The surface that this antibody Fv covered on its target, a YolD-like protein from Gracilibacillus, included a helix bearing leucines and glutamates, a neighbouring loop with lysines and polar groups, and nearby isoleucines. All structures and binding effects described here were computed, not measured.

Target sequence: MEKDMEKPILSVDQLEEMETTLNEALENSLPVTIKYHKNKRIHQVTGSIKTPKNGKITIVTSDDILFINIGEIIGVNTL

Starting design: VH: QVQLQQSGAELVKPGASVKLSCKASGYSPPLLNINWVRQRPEQGLEWIGWINPSDGDAQYNEKFKGKATLTTDTSSSTAYMQLSRLTSEDSAVYFCARSNFAGYFDYWGQGTLVTVSA VL: DIVMTQSPATLSVTPGDRVSLSCRASQSVGKYLHWYQQKSHESPRLLIKYASSLQSGIPSRFSGSGSGSDFTLSINSVEPEDVGVYYCQNTHQSPTTFGAGTKLELK

Predicted complex (target, then binder):
Amino acid sequence: MEKDMEKPILSVDQLEEMETTLNEALENSLPVTIKYHKNKRIHQVTGSIKTPKNGKITIVTSDDILFINIGEIIGVNTL
Amino acid sequence: QVQLQQSGAELVKPGASVKLSCKASGYSPPLLNINWVRQRPEQGLEWIGWINPSDGDAQYNEKFKGKATLTTDTSSSTAYMQLSRLTSEDSAVYFCARSNFAGYFDYWGQGTLVTVSA
Amino acid sequence: DIVMTQSPATLSVTPGDRVSLSCRASQSVGKYLHWYQQKSHESPRLLIKYASSLQSGIPSRFSGSGSGSDFTLSINSVEPEDVGVYYCQNTHQSPTTFGAGTKLELK
Repeated sequence: MEKDMEKPILSVDQLEEMETTLNEALENSLPVTIKYHKNKRIHQVTGSIKTPKNGKITIVTSDDILFINIGEIIGVNTL
Repeated sequence: QVQLQQSGAELVKPGASVKLSCKASGYSPPLLNINWVRQRPEQGLEWIGWINPSDGDAQYNEKFKGKATLTTDTSSSTAYMQLSRLTSEDSAVYFCARSNFAGYFDYWGQGTLVTVSA
Repeated sequence: DIVMTQSPATLSVTPGDRVSLSCRASQSVGKYLHWYQQKSHESPRLLIKYASSLQSGIPSRFSGSGSGSDFTLSINSVEPEDVGVYYCQNTHQSPTTFGAGTKLELK
């Protein structure tokens, strides 16, 4: 059973690093792992991001296409 | 250097349509969205919508659905906005602006004045 | 839609004044709040992103603060070229929305 979690507050530096990582991944077609907070839980998804949408990230996994609000994202890493 | 060059001023009659353009240069167009913003005389900024030049995907502010239609020509790195069934309330300066995932507009075009007059 | 409320509507200043402009969101936007300056007959330009990150090329007399729903743009010593209208923008969710603006003018 996963415990409900409060949304972590990101610093400006973390937000700027996240933006840079997403841009580099898109430019270089690199898969990413995105951590996001939704419904009081931390989730993680890995896949390829698509071109930006207003306020959302589209990520394509082997099985799904997911839409994640930018405000819900708490971390991004390239593989 | 990034530039967004917009088409020239338009003077049109009520009921007409116009098509405005925004040509992007100095960056790779498929990576970023082109947004459109209306500013009526002595008024603030209203977001109309965005379009992605790579796939033509677009999203509209509900307020402007049926008024604005966004398209692109990827080969010329140009985004277009058609405004239809114009009235005097549509007289404004229309800006295009670039955004990424964060949604802020880091570069703006110079604006296109549209005047709707009988 | 998130409503962005800016105050005051107009602010009359003397060069050298320290001033603060307020922007309030109708619900939390975290740090996805950005500030623009629009001088007369010009396009807006980005001043501050993520509430407090100064955009490259913007003078250091500009600063931003706040998180959640209450935000402030500060100019620590106003210069004559700072006259214009200042807008805040929410990008936390769609649609992106702007405040009505604060007009900064000289006395």

Numbering runs sequentially along each chain rather than by an antibody scheme. Binder residues are marked heavy or light, and unmarked residues belong to the target. Each candidate was built on the working design, the best design up to that point.

## Candidate 1

The mutation evaluated was heavy Asn100Gly, and the result was predicted to bind more tightly than the starting design. In CDR-H3, the asparagine had hydrogen-bonded to Glu19, whereas glycine only grazed Pro52. These contacts did not explain the gain, though glycine may have let the loop settle more comfortably. The variant became the working design.

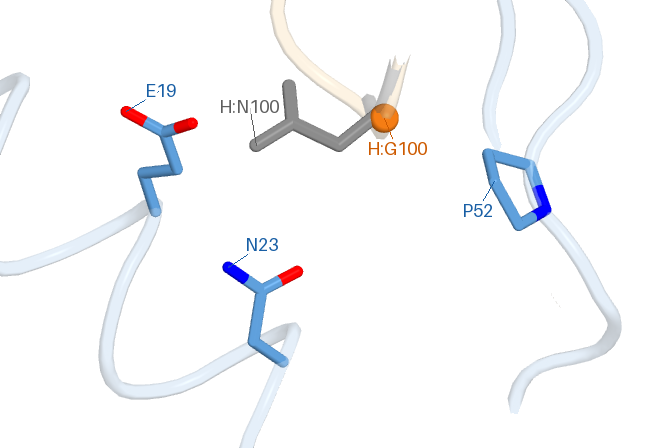
Heavy Asn100Gly beside Glu19, Asn23 and Pro52, with the old side chain gray, the new residue orange and target residues blue. These views use one predicted model apiece and draw its polar contacts as dashes; only those that persist from model to model count as bonds in the text.

## Candidate 2

Between the working design and heavy Asn35Gln + heavy Tyr104Phe + light Tyr50Ser + light Thr91Tyr, the better predicted binder was by far the working design. Both original tyrosines had hydrogen-bonded to Glu19, and light Tyr50 had also covered Val12, Leu15 and Glu16. The variant could not be placed reliably on the target. Losing that hold on the helix was a plausible cause, but no mutation was isolated.

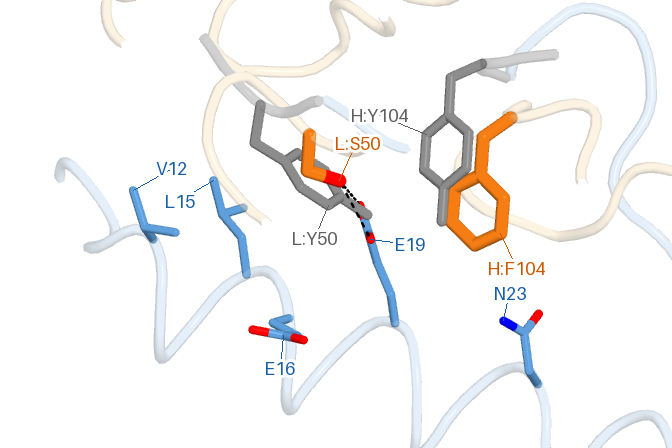
Light Tyr50Ser and heavy Tyr104Phe near Val12, Leu15, Glu16 and Glu19.

## Candidate 3

The verdict on heavy Asn33Gly + heavy Ser99Arg + heavy Gly103Pro + light Tyr50Arg was much poorer predicted binding. Heavy Asn33 had bonded to the Pro52 backbone and light Tyr50 had lain against the helix, while the other positions had lacked lasting contacts. No dependable complex emerged, so lost anchors or a distorted CDR-H3 remained conjectures.

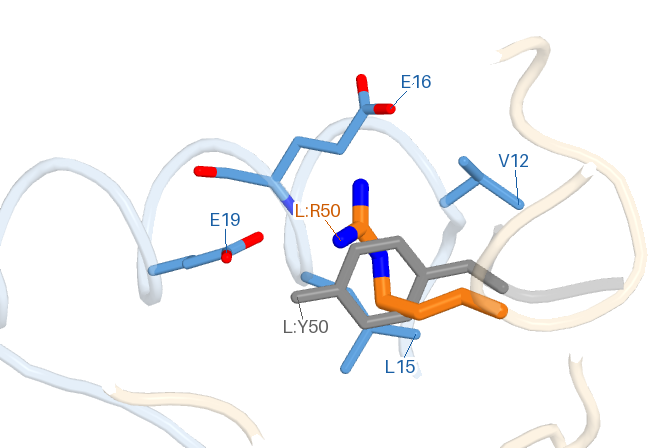
Light Tyr50Arg, superimposed on the earlier design's pose, with Val12, Leu15, Glu16 and Glu19.

## Candidate 4

Heavy Ser28Lys + heavy Trp50Thr + light Ser94Val was evaluated next, and its modelled binding roughly matched the working design's. Threonine gave up the tryptophan's packing against Lys53 and Asn54, valine only brushed Asn54 and Gly55, and heavy position 28 stayed out of the interface. The tryptophan therefore seemed dispensable, unless the other mutations compensated. None was kept.

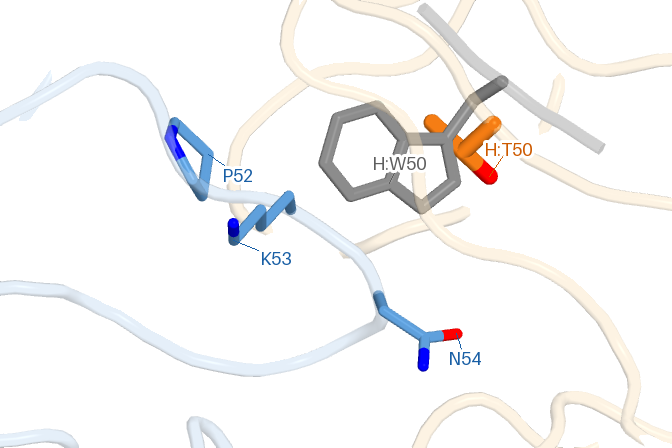
Heavy Trp50Thr beside Pro52, Lys53 and Asn54.

## Candidate 5

Of the working design and its heavy Asn52Gln variant, the working design was predicted to bind better. This CDR-H2 residue still rested against Thr51 but no longer hydrogen-bonded to it, and new packing of light His92 against Gly71 did not make up the difference. The extra methylene probably carried the amide out of bonding position.

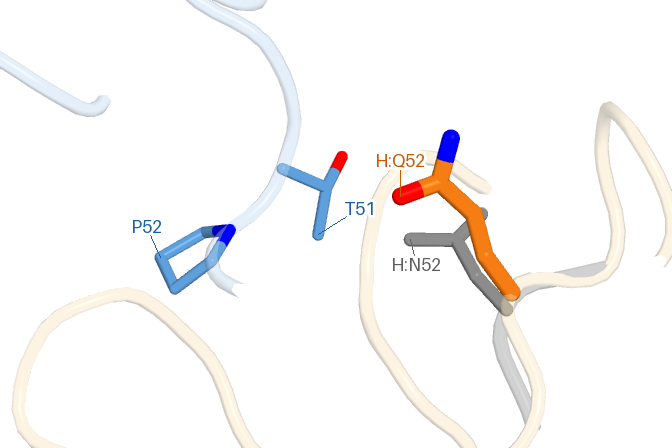
Heavy Asn52Gln with Thr51 and Pro52.

## Candidate 6

For heavy Asn33Thr + heavy Asp55Tyr + light Tyr32Val, the prediction came down to poorer binding. Threonine lost the hydrogen bond to the Pro52 backbone, and the salt bridges from heavy Asp55 and heavy Asp57 to Lys53 disappeared. In CDR-L1, valine reached Leu15 but not Ile70 or Gly71, which the ring had also spanned. Any of these losses could have outweighed the contacts gained elsewhere.

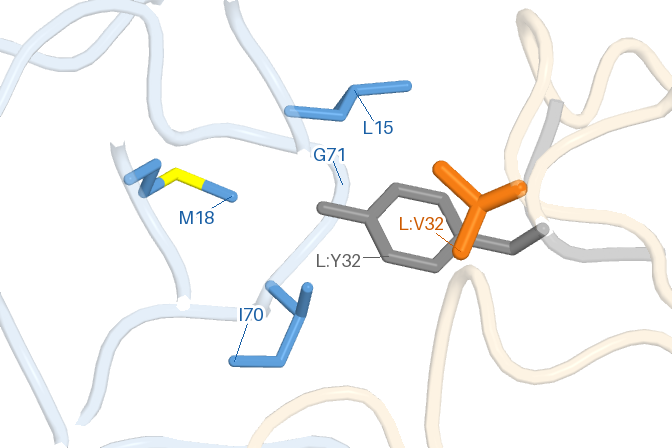
Light Tyr32Val among Leu15, Met18, Ile70 and Gly71.

## Candidate 7

The combination evaluated was heavy Ala102Met + light Gly30Glu + light Tyr32Phe, and it was predicted to bind far more tightly than the working design. Where alanine had scarcely reached Glu19, methionine extended from CDR-H3 to Met18, Glu19 and Ile70. Glutamate added a salt bridge to Lys7, and phenylalanine preserved the ring's contacts with Leu15, Ile70 and Gly71. Fuller hydrophobic packing and charge pairing probably both helped, although their shares were unknown. All three mutations were carried forward.

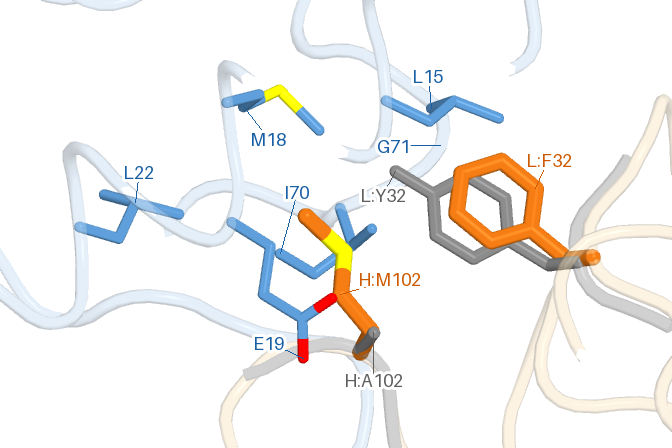
Light Tyr32Phe and heavy Ala102Met with Leu15, Met18, Glu19, Ile70 and Gly71.

## Candidate 8

Between heavy Ser54Tyr and the working design, the computed advantage lay with the working design. Serine had lightly touched Thr51 from CDR-H2, while tyrosine found no stable partner. So small a contact change explained little, though the ring may have been awkward to accommodate.

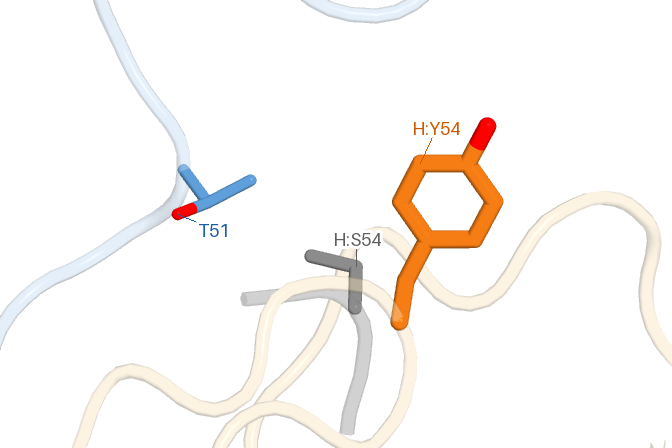
Heavy Ser54Tyr near Thr51.

## Candidate 9

The verdict on light His92Leu was essentially unchanged predicted binding. Histidine and leucine alike merely skimmed Gly71, suggesting that this CDR-L3 side chain contributed little. The working design stayed as it was.

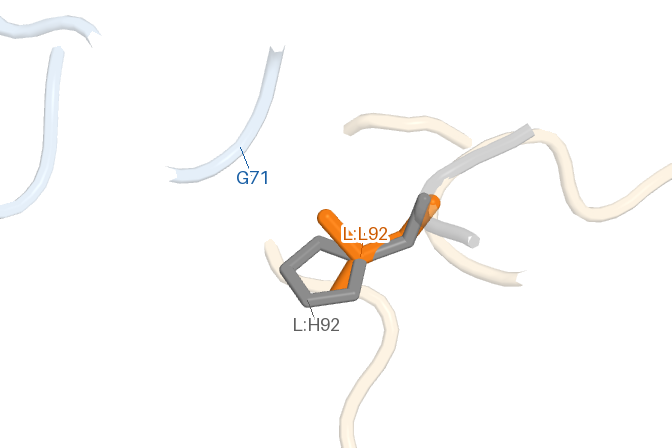
Light His92Leu near Gly71.

## Candidate 10

When heavy Pro30Ile + heavy Met102Ala + light Phe32Tyr was evaluated, the modelled binding was far looser than the working design's. Alanine surrendered the methionine's packing against Met18, Glu19 and Ile70. Tyrosine added a hydrogen bond to the Ile70 backbone, and the backbone of heavy Ile30 bonded to Thr51 as heavy Asn52 lost its own bond there. Read alongside candidate 7, this pointed to the methionine's importance without isolating it.

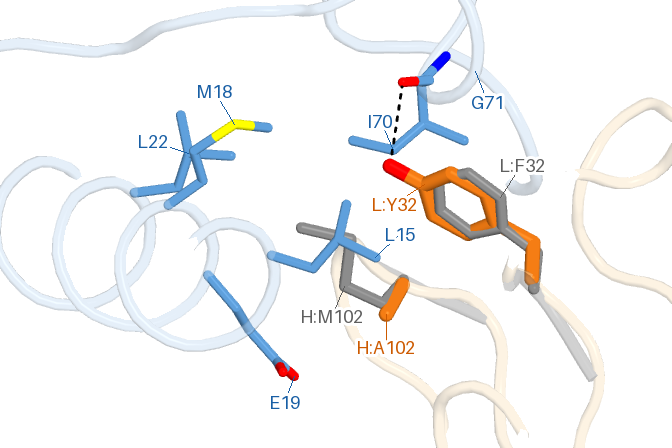
Light Phe32Tyr and heavy Met102Ala with Leu15, Met18, Glu19, Ile70 and Gly71.

## Candidate 11

Of the working design and the heavy Phe101Val variant, the stronger predicted binder was the working design. The CDR-H3 ring had nestled among Leu22, Asn23, Leu26, Ile49, Pro52 and Ile57, whereas valine reached only Leu22 and Pro52. Heavy Asn33 also lost its bond to Pro52, and heavy Met102 its contact with Ile70. This largely nonpolar pocket apparently needed bulk as well as hydrophobicity.

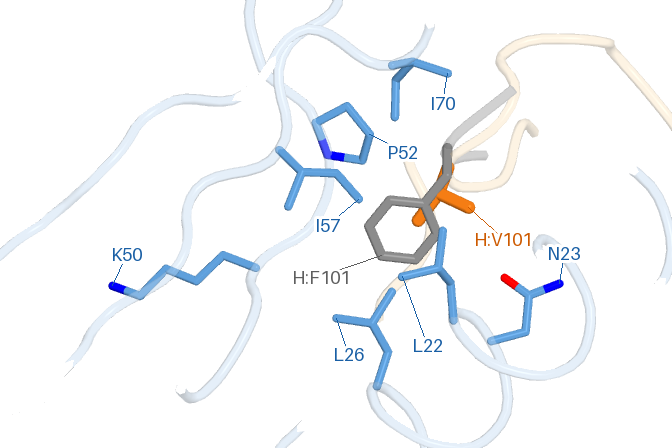
Heavy Phe101Val among Leu22, Asn23, Leu26, Pro52 and Ile57.

## Candidate 12

For heavy Leu31Pro + heavy Phe101His + heavy Tyr104Asp, the upshot was much poorer computed binding. The original residues had engaged Leu26, the nonpolar pocket and Glu19, respectively. With no trustworthy model of the new complex, only chemistry offered reasons: histidine was rather polar for the pocket, and aspartate could have repelled Glu19.

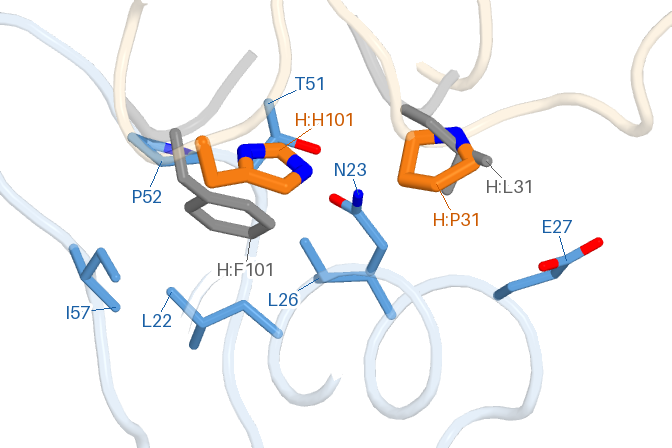
Heavy Phe101His and heavy Leu31Pro with Leu22, Leu26, Glu27, Pro52 and Ile57.

## Candidate 13

The set evaluated was heavy Leu31Phe + heavy Phe101Gly + heavy Tyr104Leu + heavy Phe105Tyr, and it was predicted to bind far more loosely than the working design. Glycine made a backbone hydrogen bond to Asn23 but vacated the pocket, and leucine could not replace the tyrosine's bond to Glu19. Heavy Tyr105 made no lasting contact. The losses probably outweighed additions such as the contacts of heavy Phe31 with Glu27 and Thr51.

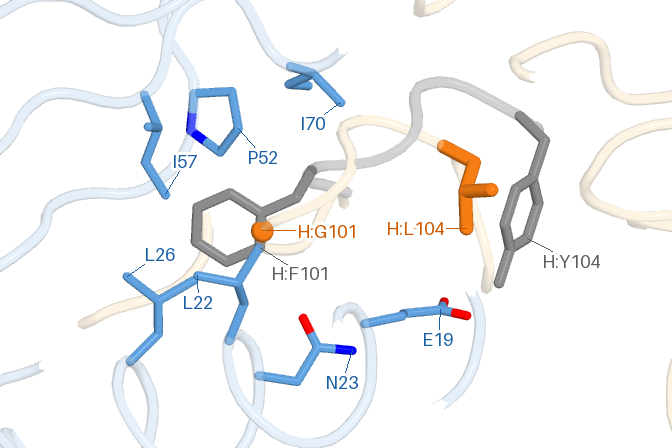
Heavy Phe101Gly and heavy Tyr104Leu with Glu19, Leu22, Asn23, Leu26 and Pro52.

## Candidate 14

Between the working design and heavy Asn33Trp + heavy Ser54His + light Glu30Gln, prediction favored the working design. Tryptophan exchanged hydrogen bonds to Pro52 and Asn54 for packing against Thr51 and Pro52, while histidine found no partner. Heavy Trp50 and heavy Asp57 also lost contacts with that loop. Glutamine replaced the Lys7 salt bridge with hydrogen bonds to Lys7 and the Gly71 backbone. Crowding at the loop, weaker charge pairing or both may have been responsible.

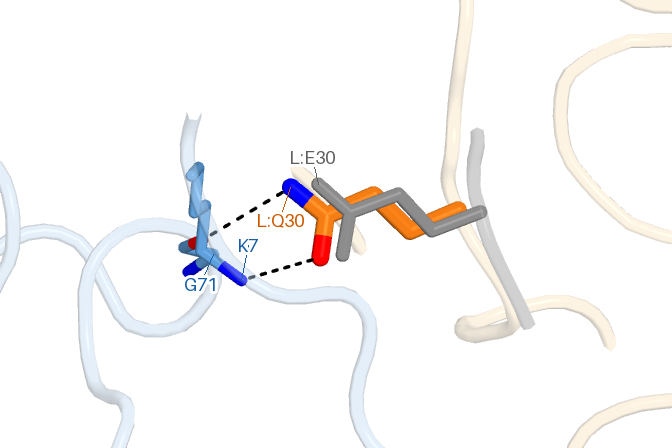
Light Glu30Gln with Lys7 and Gly71.

## Candidate 15

The verdict on heavy Pro29Phe + heavy Gly103Ala + light Lys31Leu + light His92Leu was improved predicted binding. Light Leu31 kept the lysine's contacts with Ser11 and Val12 and added Leu15, a suitably nonpolar partner, while the methyl of heavy Ala103 met Asn54. Elsewhere, heavy Asn33 bonded to the Asn54 backbone, the backbones of heavy Phe101 and target Gly55 paired, and light Lys49 formed a salt bridge with Glu19. Heavy Phe29 stayed out of contact, and light His92Leu had been neutral alone, making the other two mutations the likelier contributors. All four were kept.

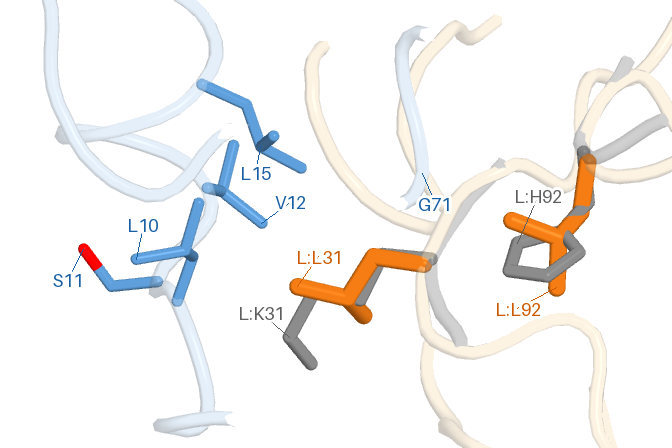
Light Lys31Leu and light His92Leu with Ser11, Val12, Leu15 and Gly71.

## The resulting design

Candidate 15, which also carried the mutations of candidates 1 and 7, was the best overall, with a confidently modelled interface and far better predicted binding than the start.

Final design: VH: QVQLQQSGAELVKPGASVKLSCKASGYSFPLLNINWVRQRPEQGLEWIGWINPSDGDAQYNEKFKGKATLTTDTSSSTAYMQLSRLTSEDSAVYFCARSGFMAYFDYWGQGTLVTVSA VL: DIVMTQSPATLSVTPGDRVSLSCRASQSVELFLHWYQQKSHESPRLLIKYASSLQSGIPSRFSGSGSGSDFTLSINSVEPEDVGVYYCQNTLQSPTTFGAGTKLELK

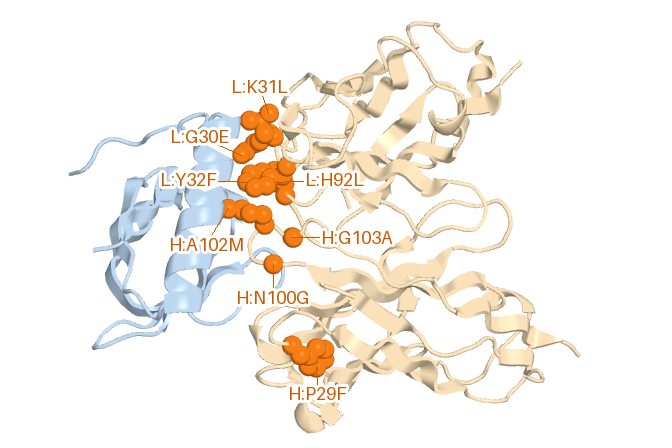
The final complex, with the target pale blue, the binder pale orange and side chains that differ from the start as orange spheres.

The predictions favored a hydrophobic centre built from CDR-H3: a large aromatic at heavy 101 in the pocket around Leu22 and Ile57, and a long nonpolar side chain at heavy 102 reaching Met18 and Ile70, flanked by glycine at heavy 100 and alanine at heavy 103. Along the helix, the best design placed leucine at light 31 and an aromatic ring at light 32 over Leu15, with tyrosines at light 50 and heavy 104 bonding to Glu19.

Around this centre, the predictions favored short amides at heavy 33 and heavy 52 against the target loop, and acidic residues facing the lysines, at light 30 for Lys7 and at heavy 55 and heavy 57 for Lys53. The clearest changes to avoid, each tested alone, were shrinking heavy Phe101, lengthening heavy Asn52 and placing a bulky ring at heavy 54. Replacing the tyrosines that faced Glu19 was also disfavored, although that evidence came only from combined mutations.